Scientist: The target is outer membrane protein OmpK from Gammaproteobacteria.

Target sequence: QKVGLGSDINVPWFGKVGLNLYGTYDSNKKDWNGFQISTNWFKPFYFFENGSFISYQGYIDYQFGMEDEYSQASNGGAMFNGIYWHSDRFAVGYGLKGYKDIYGIKDTNSFKSTGFGHYLAVTYKF

Starting nanobody, numbered sequentially like the target: QLQLVESGGGLVQPGGSLRLSCEASGFGYFLFKSGWYRQAPGKQRELVAFIRYKGTPEYADSVKGRFTISRDNAKNTVYLQMNSLRPEDTAIYYCATEVVDTSRYYRIDDYWGKGTPVTVSS

The predicted pose of the binder on its target:
Amino acid sequence: QKVGLGSDINVPWFGKVGLNLYGTYDSNKKDWNGFQISTNWFKPFYFFENGSFISYQGYIDYQFGMEDEYSQASNGGAMFNGIYWHSDRFAVGYGLKGYKDIYGIKDTNSFKSTGFGHYLAVTYKF
Amino acid sequence: QLQLVESGGGLVQPGGSLRLSCEASGFGYFLFKSGWYRQAPGKQRELVAFIRYKGTPEYADSVKGRFTISRDNAKNTVYLQMNSLRPEDTAIYYCATEVVDTSRYYRIDDYWGKGTPVTVSS
Repeated sequence: QKVGLGSDINVPWFGKVGLNLYGTYDSNKKDWNGFQISTNWFKPFYFFENGSFISYQGYIDYQFGMEDEYSQASNGGAMFNGIYWHSDRFAVGYGLKGYKDIYGIKDTNSFKSTGFGHYLAVTYKF
Repeated sequence: QLQLVESGGGLVQPGGSLRLSCEASGFGYFLFKSGWYRQAPGKQRELVAFIRYKGTPEYADSVKGRFTISRDNAKNTVYLQMNSLRPEDTAIYYCATEVVDTSRYYRIDDYWGKGTPVTVSS
């Protein structure tokens, strides 16, 4: 079960930055099993004459305090950086994501908890 | 969660003026496109005016020259100045805003206000 708090902060000369704190509660053990601090950002930085625009956006997650049977590391995290084009009916983005020991789990033959990837995102509004 | 609150409606004589406001509140939202729609009893809802975060406003033909839409991005507020009002402008006026979700960016969502009634009558 996950519980979280969040807030936005305006950073001068940049844009909006979000800060979120999460905890995972294990009802069977009646104790917390992991926490996450997440920061995200969204910076529109170029506007076309037709009203579409380009943004820089991403996030950083930091995770700690994982204590379940699969956790072999005390912390882990992920980050993403992307450039998005936004139009009236769709947005297209490209970005890079990295993660290490996600959820406090080390790599195994059956689960890769550390990696790097290229991401393409397409959102369409009907 | 984003909330839109309209104000400024009411009863006005033909030829009069009203100024509608739509204030948005909430975390993590970029208000890309905003507009005003209206619905008279027994009629379909219709677009009145529309404005992007930056760009030239657009208007329905029936209101061009009489209505002006504007926005204050620092206050997340959109305005509709209605001049030379006619009885056929009588309707419930709704604010609508299309937002970009800034938390992880996968979503474009529309939000609507509850509406503010405008009556133009002698």

All structures and binding effects here are computed predictions rather than measurements.

Up, down, or flat: binding after R52->P in the binder's CDR2?

Colleague: Down, by prediction. R52 rests against the target's G51 and forms a salt bridge with its D88. Proline removes the charge and restricts the backbone, and either could matter, but the variant cannot be placed reliably.

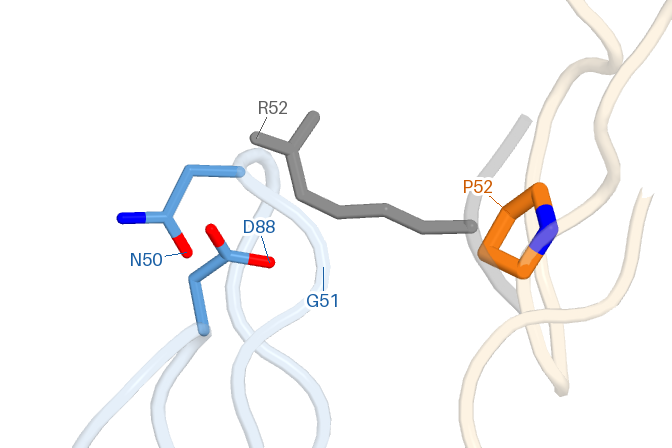
R52->P, with the old side chain gray, the new one orange, and target residues N50, G51 and D88 blue. Throughout, dashed lines are the polar contacts of just the one model drawn; the description keeps to bonds found in a majority of the models.

Scientist: Is binding enhanced by R104->E in CDR3?

Colleague: No, it is predicted to diminish. R104 lies against the target's Y59 and pairs with its D61. The variant has no dependable pose, but glutamate plausibly turns that attraction into repulsion.

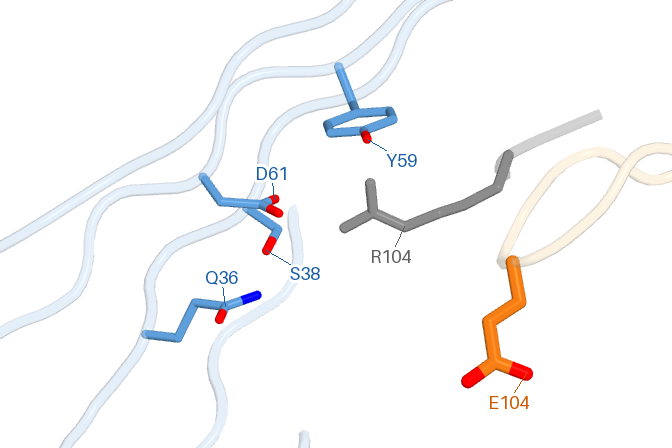
R104->E laid onto the parent's pose, with target Q36, S38, Y59 and D61.

Scientist: Stronger or weaker with T102->I, also in CDR3?

Colleague: Neither; predicted binding is about equal, so the parent sequence stays. Isoleucine keeps threonine's contact with target F42, reaches K16 and adds a backbone hydrogen bond to N40. Meanwhile, binder F32 loses touch with target G51.

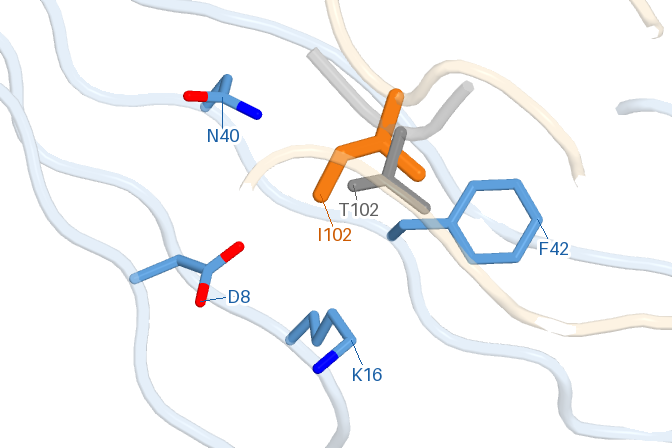
T102->I with target D8, K16, N40 and F42.

Scientist: Back in CDR2, does R52->Y send binding up, down, or nowhere?

Colleague: Far up in the prediction, and this becomes the parent sequence. Tyrosine still meets target G51 but gives up the salt bridge to D88. Binder E98 and D110 lose their bridges to target K125, and E98 now lies against target R89, hydrogen-bonding to its backbone despite the like charge of D88 nearby. Position 52 apparently needs no positive charge, and the gain may come from this wider rearrangement.

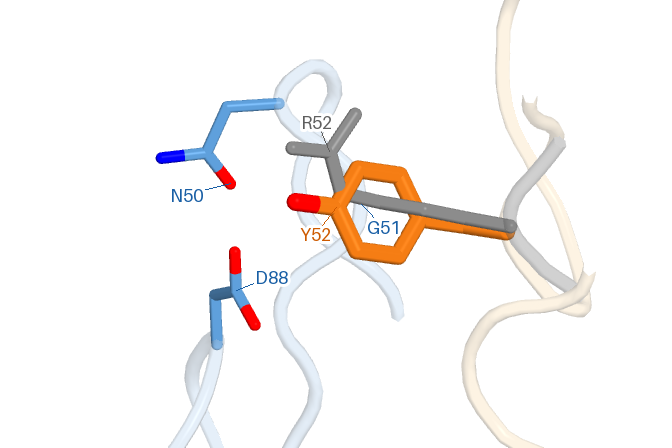
R52->Y with target N50, G51 and D88.

Scientist: Does Y106->G in CDR3 enhance binding?

Colleague: Yes, modelled binding is enhanced, and the substitution is carried forward. Tyrosine contacts the target's Y84, H86, A91 and T123, with a hydrogen bond to H86, whereas glycine only grazes T123. Binder R104 gains a hydrogen bond to target S38. The contacts hardly explain the improvement; perhaps glycine relieves strain in the loop.

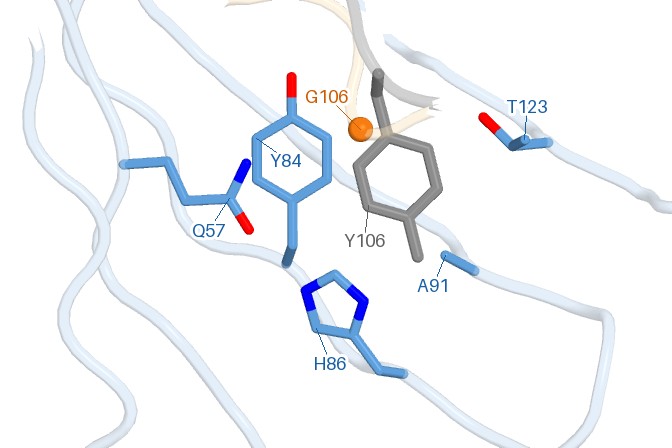
Y106->G with target Q57, Y84, H86, A91 and T123.

Scientist: Pick the word for the neighboring Y105->P: stronger or weaker?

Colleague: Stronger, as computed, so it joins the parent sequence. Tyrosine only brushes target T123, while proline settles against Q57, Y59, F80 and Y84. Its compact ring probably suits this aromatic patch. Binder G106 gains a backbone hydrogen bond to target T123, and binder K33 meets target D88. In exchange, binder F27 leaves target D8, and binder R104 leaves target S38 and Y59.

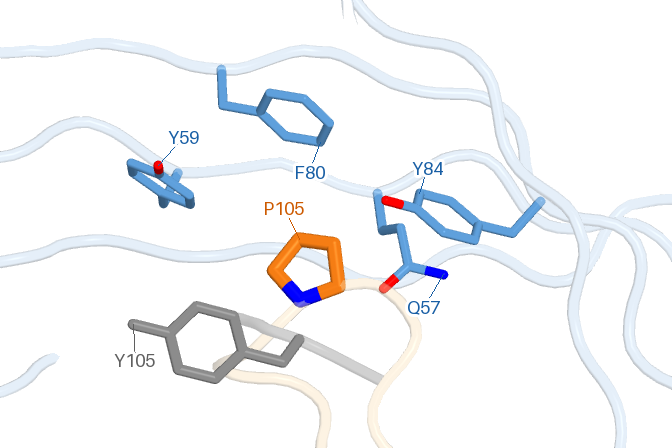
Y105->P with target Q57, Y59, F80 and Y84.

Scientist: Up, down, or flat after F32->L in CDR1?

Colleague: Sharply down, the prediction says. Phenylalanine fits against the target's G51, S52, F53 and S87. The leucine variant has no trustworthy pose, but since leucine is also hydrophobic, the broad, flat ring may be what counts.

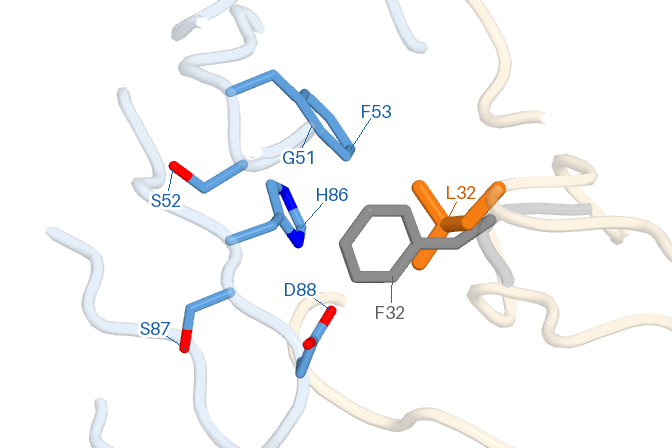
F32->L with target G51, S52, F53, H86, S87 and D88.

Scientist: Is binding enhanced by Y29->E in the same loop?

Colleague: No, it is expected to be greatly diminished. Tyrosine only skims target D8 and K16, glutamate skims K16 alone, and binder F27 loses target S7. Such small changes don't explain so large a drop, though a new negative charge near the target's D8 might contribute.

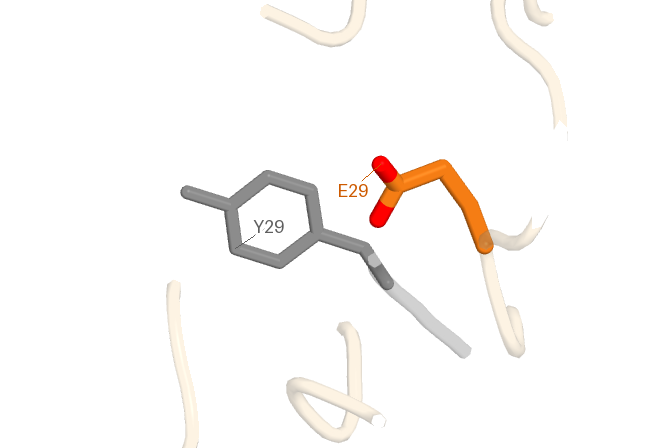
Y29->E, with no target residue close enough to be drawn.

Scientist: The next step is T102->S in CDR3. Stronger or weaker?

Colleague: Much weaker, by prediction. In this parent sequence threonine touches target K16 and F42, and the serine variant's placement is uncertain. Serine keeps the hydroxyl but lacks the methyl group. Since isoleucine is tolerated in the starting design, nonpolar bulk on a branched side chain seems more important than the hydroxyl.

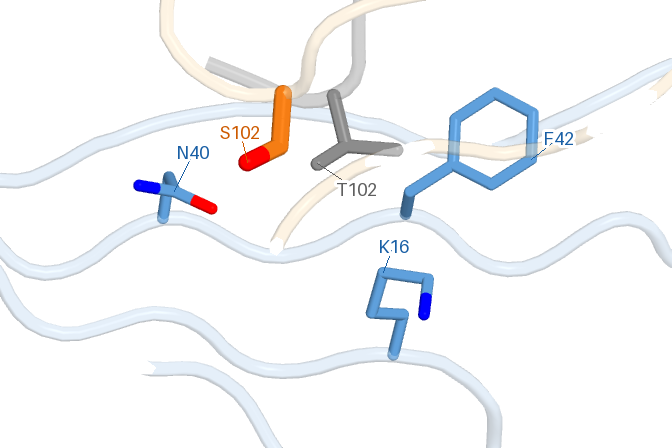
T102->S laid onto the parent's pose, with target K16, N40 and F42.

Scientist: And S103->H beside it: up, down, or flat?

Colleague: Flat, as modelled, so serine stays. It makes only glancing contact with target N40 and Y59, while histidine presses against N40 and hydrogen-bonds to both it and D8. Binder F27 regains target D8, but binder T102 loses target K16. The new hydrogen bonds may merely repay the cost of displacing water.

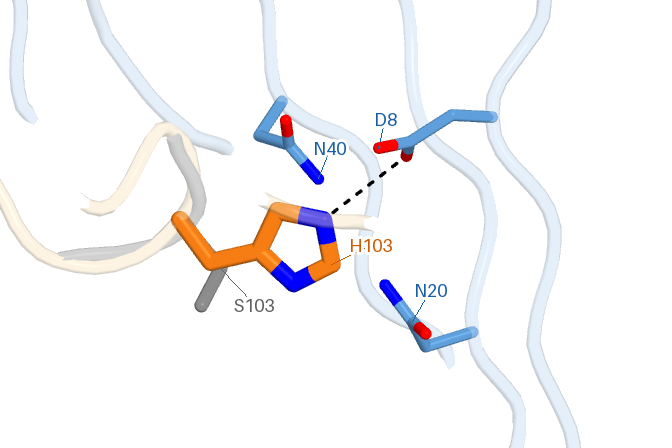
S103->H with target D8, N20 and N40.

Scientist: Does D110->Q, further along CDR3, enhance binding?

Colleague: No, computed binding is diminished. Aspartate now forms a salt bridge with target R89, whereas neutral glutamine just brushes K125. Binder E98 also loses its bridge to R89, and binder I108 loses target T123. A new hydrogen bond from binder Y52 to target D88 apparently cannot compensate.

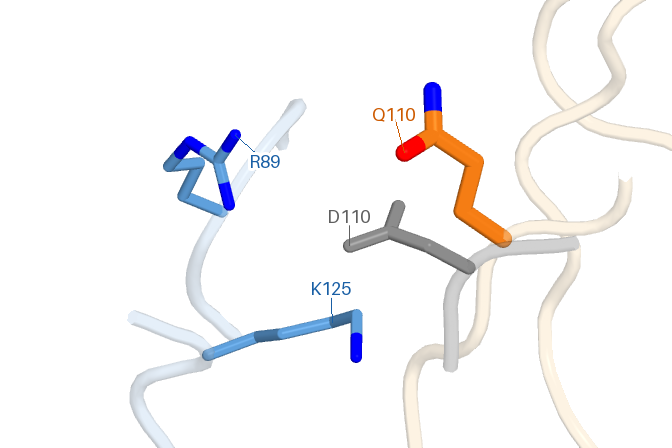
D110->Q with target R89 and K125.

Scientist: Stronger or weaker for the adjacent D109->Y?

Colleague: Neither; the prediction is about equal, and the substitution isn't kept. Aspartate scarcely reaches target K125, and tyrosine finds no lasting partner, although binder R104 gains contact with target Y59 and a salt bridge to D61. Unlike its neighbor, this aspartate seems to contribute little.

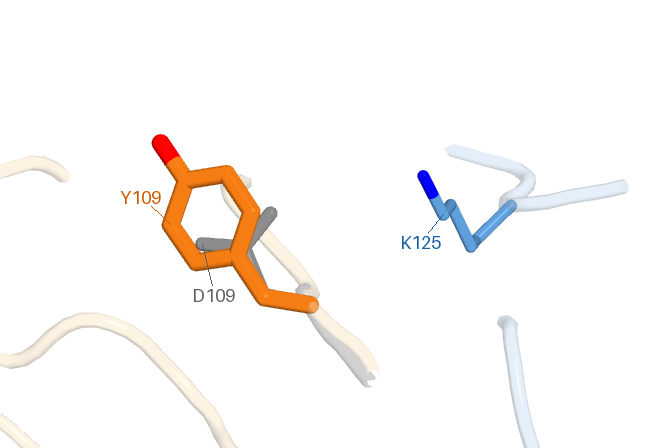
D109->Y with target K125.

Scientist: Which way does binding go with F32->P in CDR1?

Colleague: Far down, by prediction, with no reliable pose. Proline removes the aromatic ring lying against target G51, S52, F53 and S87, and may distort the backbone too. Given the leucine result, the missing ring is the simplest shared explanation.

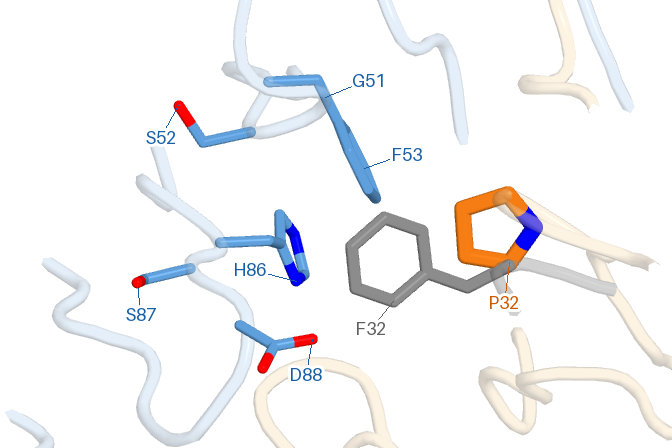
F32->P with target G51, S52, F53, H86, S87 and D88.

Scientist: Is binding enhanced by K33->T, one position along?

Colleague: No, it is predicted to diminish. Lysine lies against target D88 and forms a salt bridge with it, while short, uncharged threonine hardly reaches it. Binder F32 also loses target S52, and binder E98 its bridge to target R89. Lysine's length and charge probably both help beside this target loop.

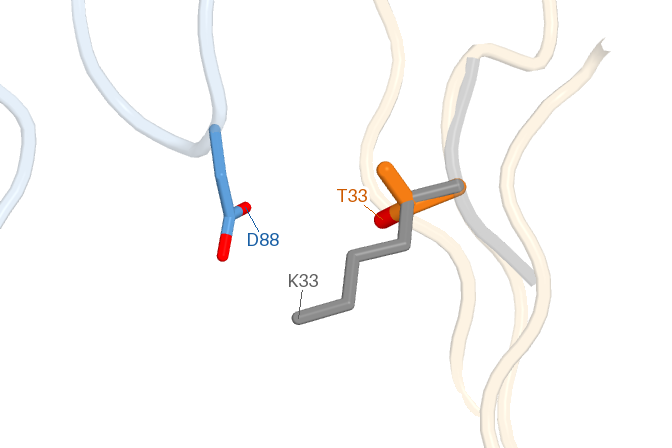
K33->T with target D88.

Scientist: Stronger or weaker with F27->H in CDR1?

Colleague: Neither; modelled binding is about equal, so phenylalanine stays. Histidine preserves its contacts with target G6 and S7 and adds a hydrogen bond to the G6 backbone. Either flat ring seems able to cover this stretch of strand.

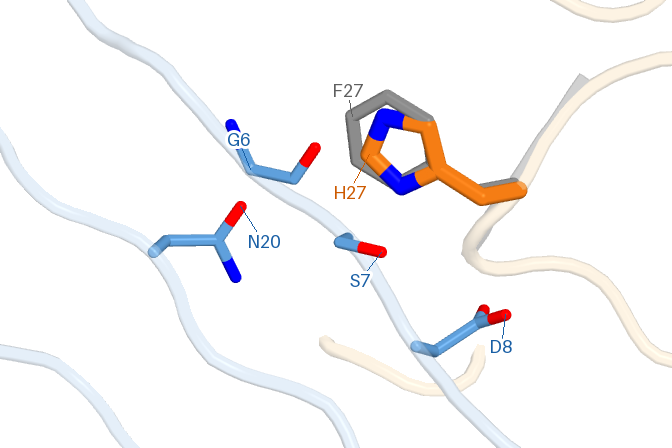
F27->H with target G6, S7, D8 and N20.

Scientist: Up, down, or flat after F27->Y?

Colleague: Flat in the prediction, leaving the parent sequence unchanged. Tyrosine likewise keeps target G6 and S7 and hydrogen-bonds to the G6 backbone, again suggesting that this bond brings little net benefit.

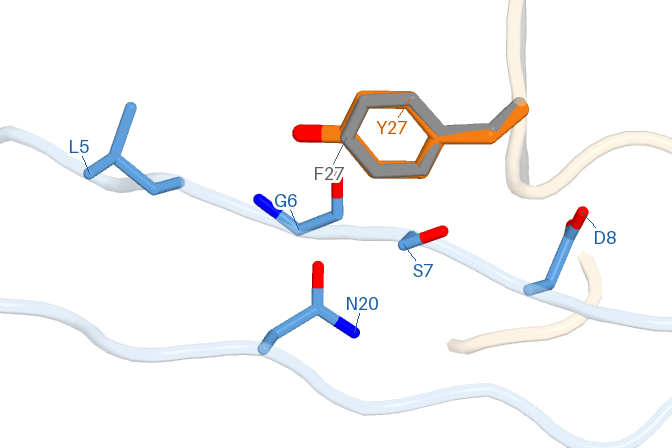
F27->Y with target L5, G6, S7, D8 and N20.

Scientist: Which design ranks best overall?

Colleague: The one carrying R52->Y, Y105->P and Y106->G. Its predicted binding is far better than the start's, with moderate confidence in the modelled interface.

Its sequence: QLQLVESGGGLVQPGGSLRLSCEASGFGYFLFKSGWYRQAPGKQRELVAFIYYKGTPEYADSVKGRFTISRDNAKNTVYLQMNSLRPEDTAIYYCATEVVDTSRPGRIDDYWGKGTPVTVSS

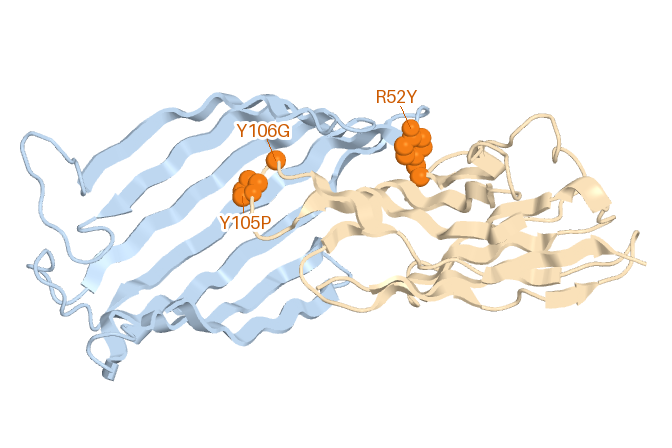
The whole final complex, with the target pale blue, the binder pale orange, and side chains that differ from the start as orange spheres.

Scientist: So what does this target want from a binder?

Colleague: The predictions favor well-fitted side chains on its strands: an aromatic ring at binder position 32 against target F53, threonine or isoleucine at 102 against target F42, and proline at 105 against target Y59, F80 and Y84, followed by glycine at 106. At binder position 52, beside target G51, tyrosine beats arginine and proline. Binder F30, Y53, K54, V100 and I108 also line the interface, though no step tests them.

At the target's D88 and R89 loop, they favor complementary charges from binder K33 and D110. Binder positions 27, 103 and 109 tolerate the substitutions tried, and extra hydrogen bonds at 27 and 103 bring no clear gain.

They disfavor removing the binder's ring at 32, trimming 102 to serine, neutralizing 33 or 110, placing proline at 52, and introducing glutamate at 29 or 104.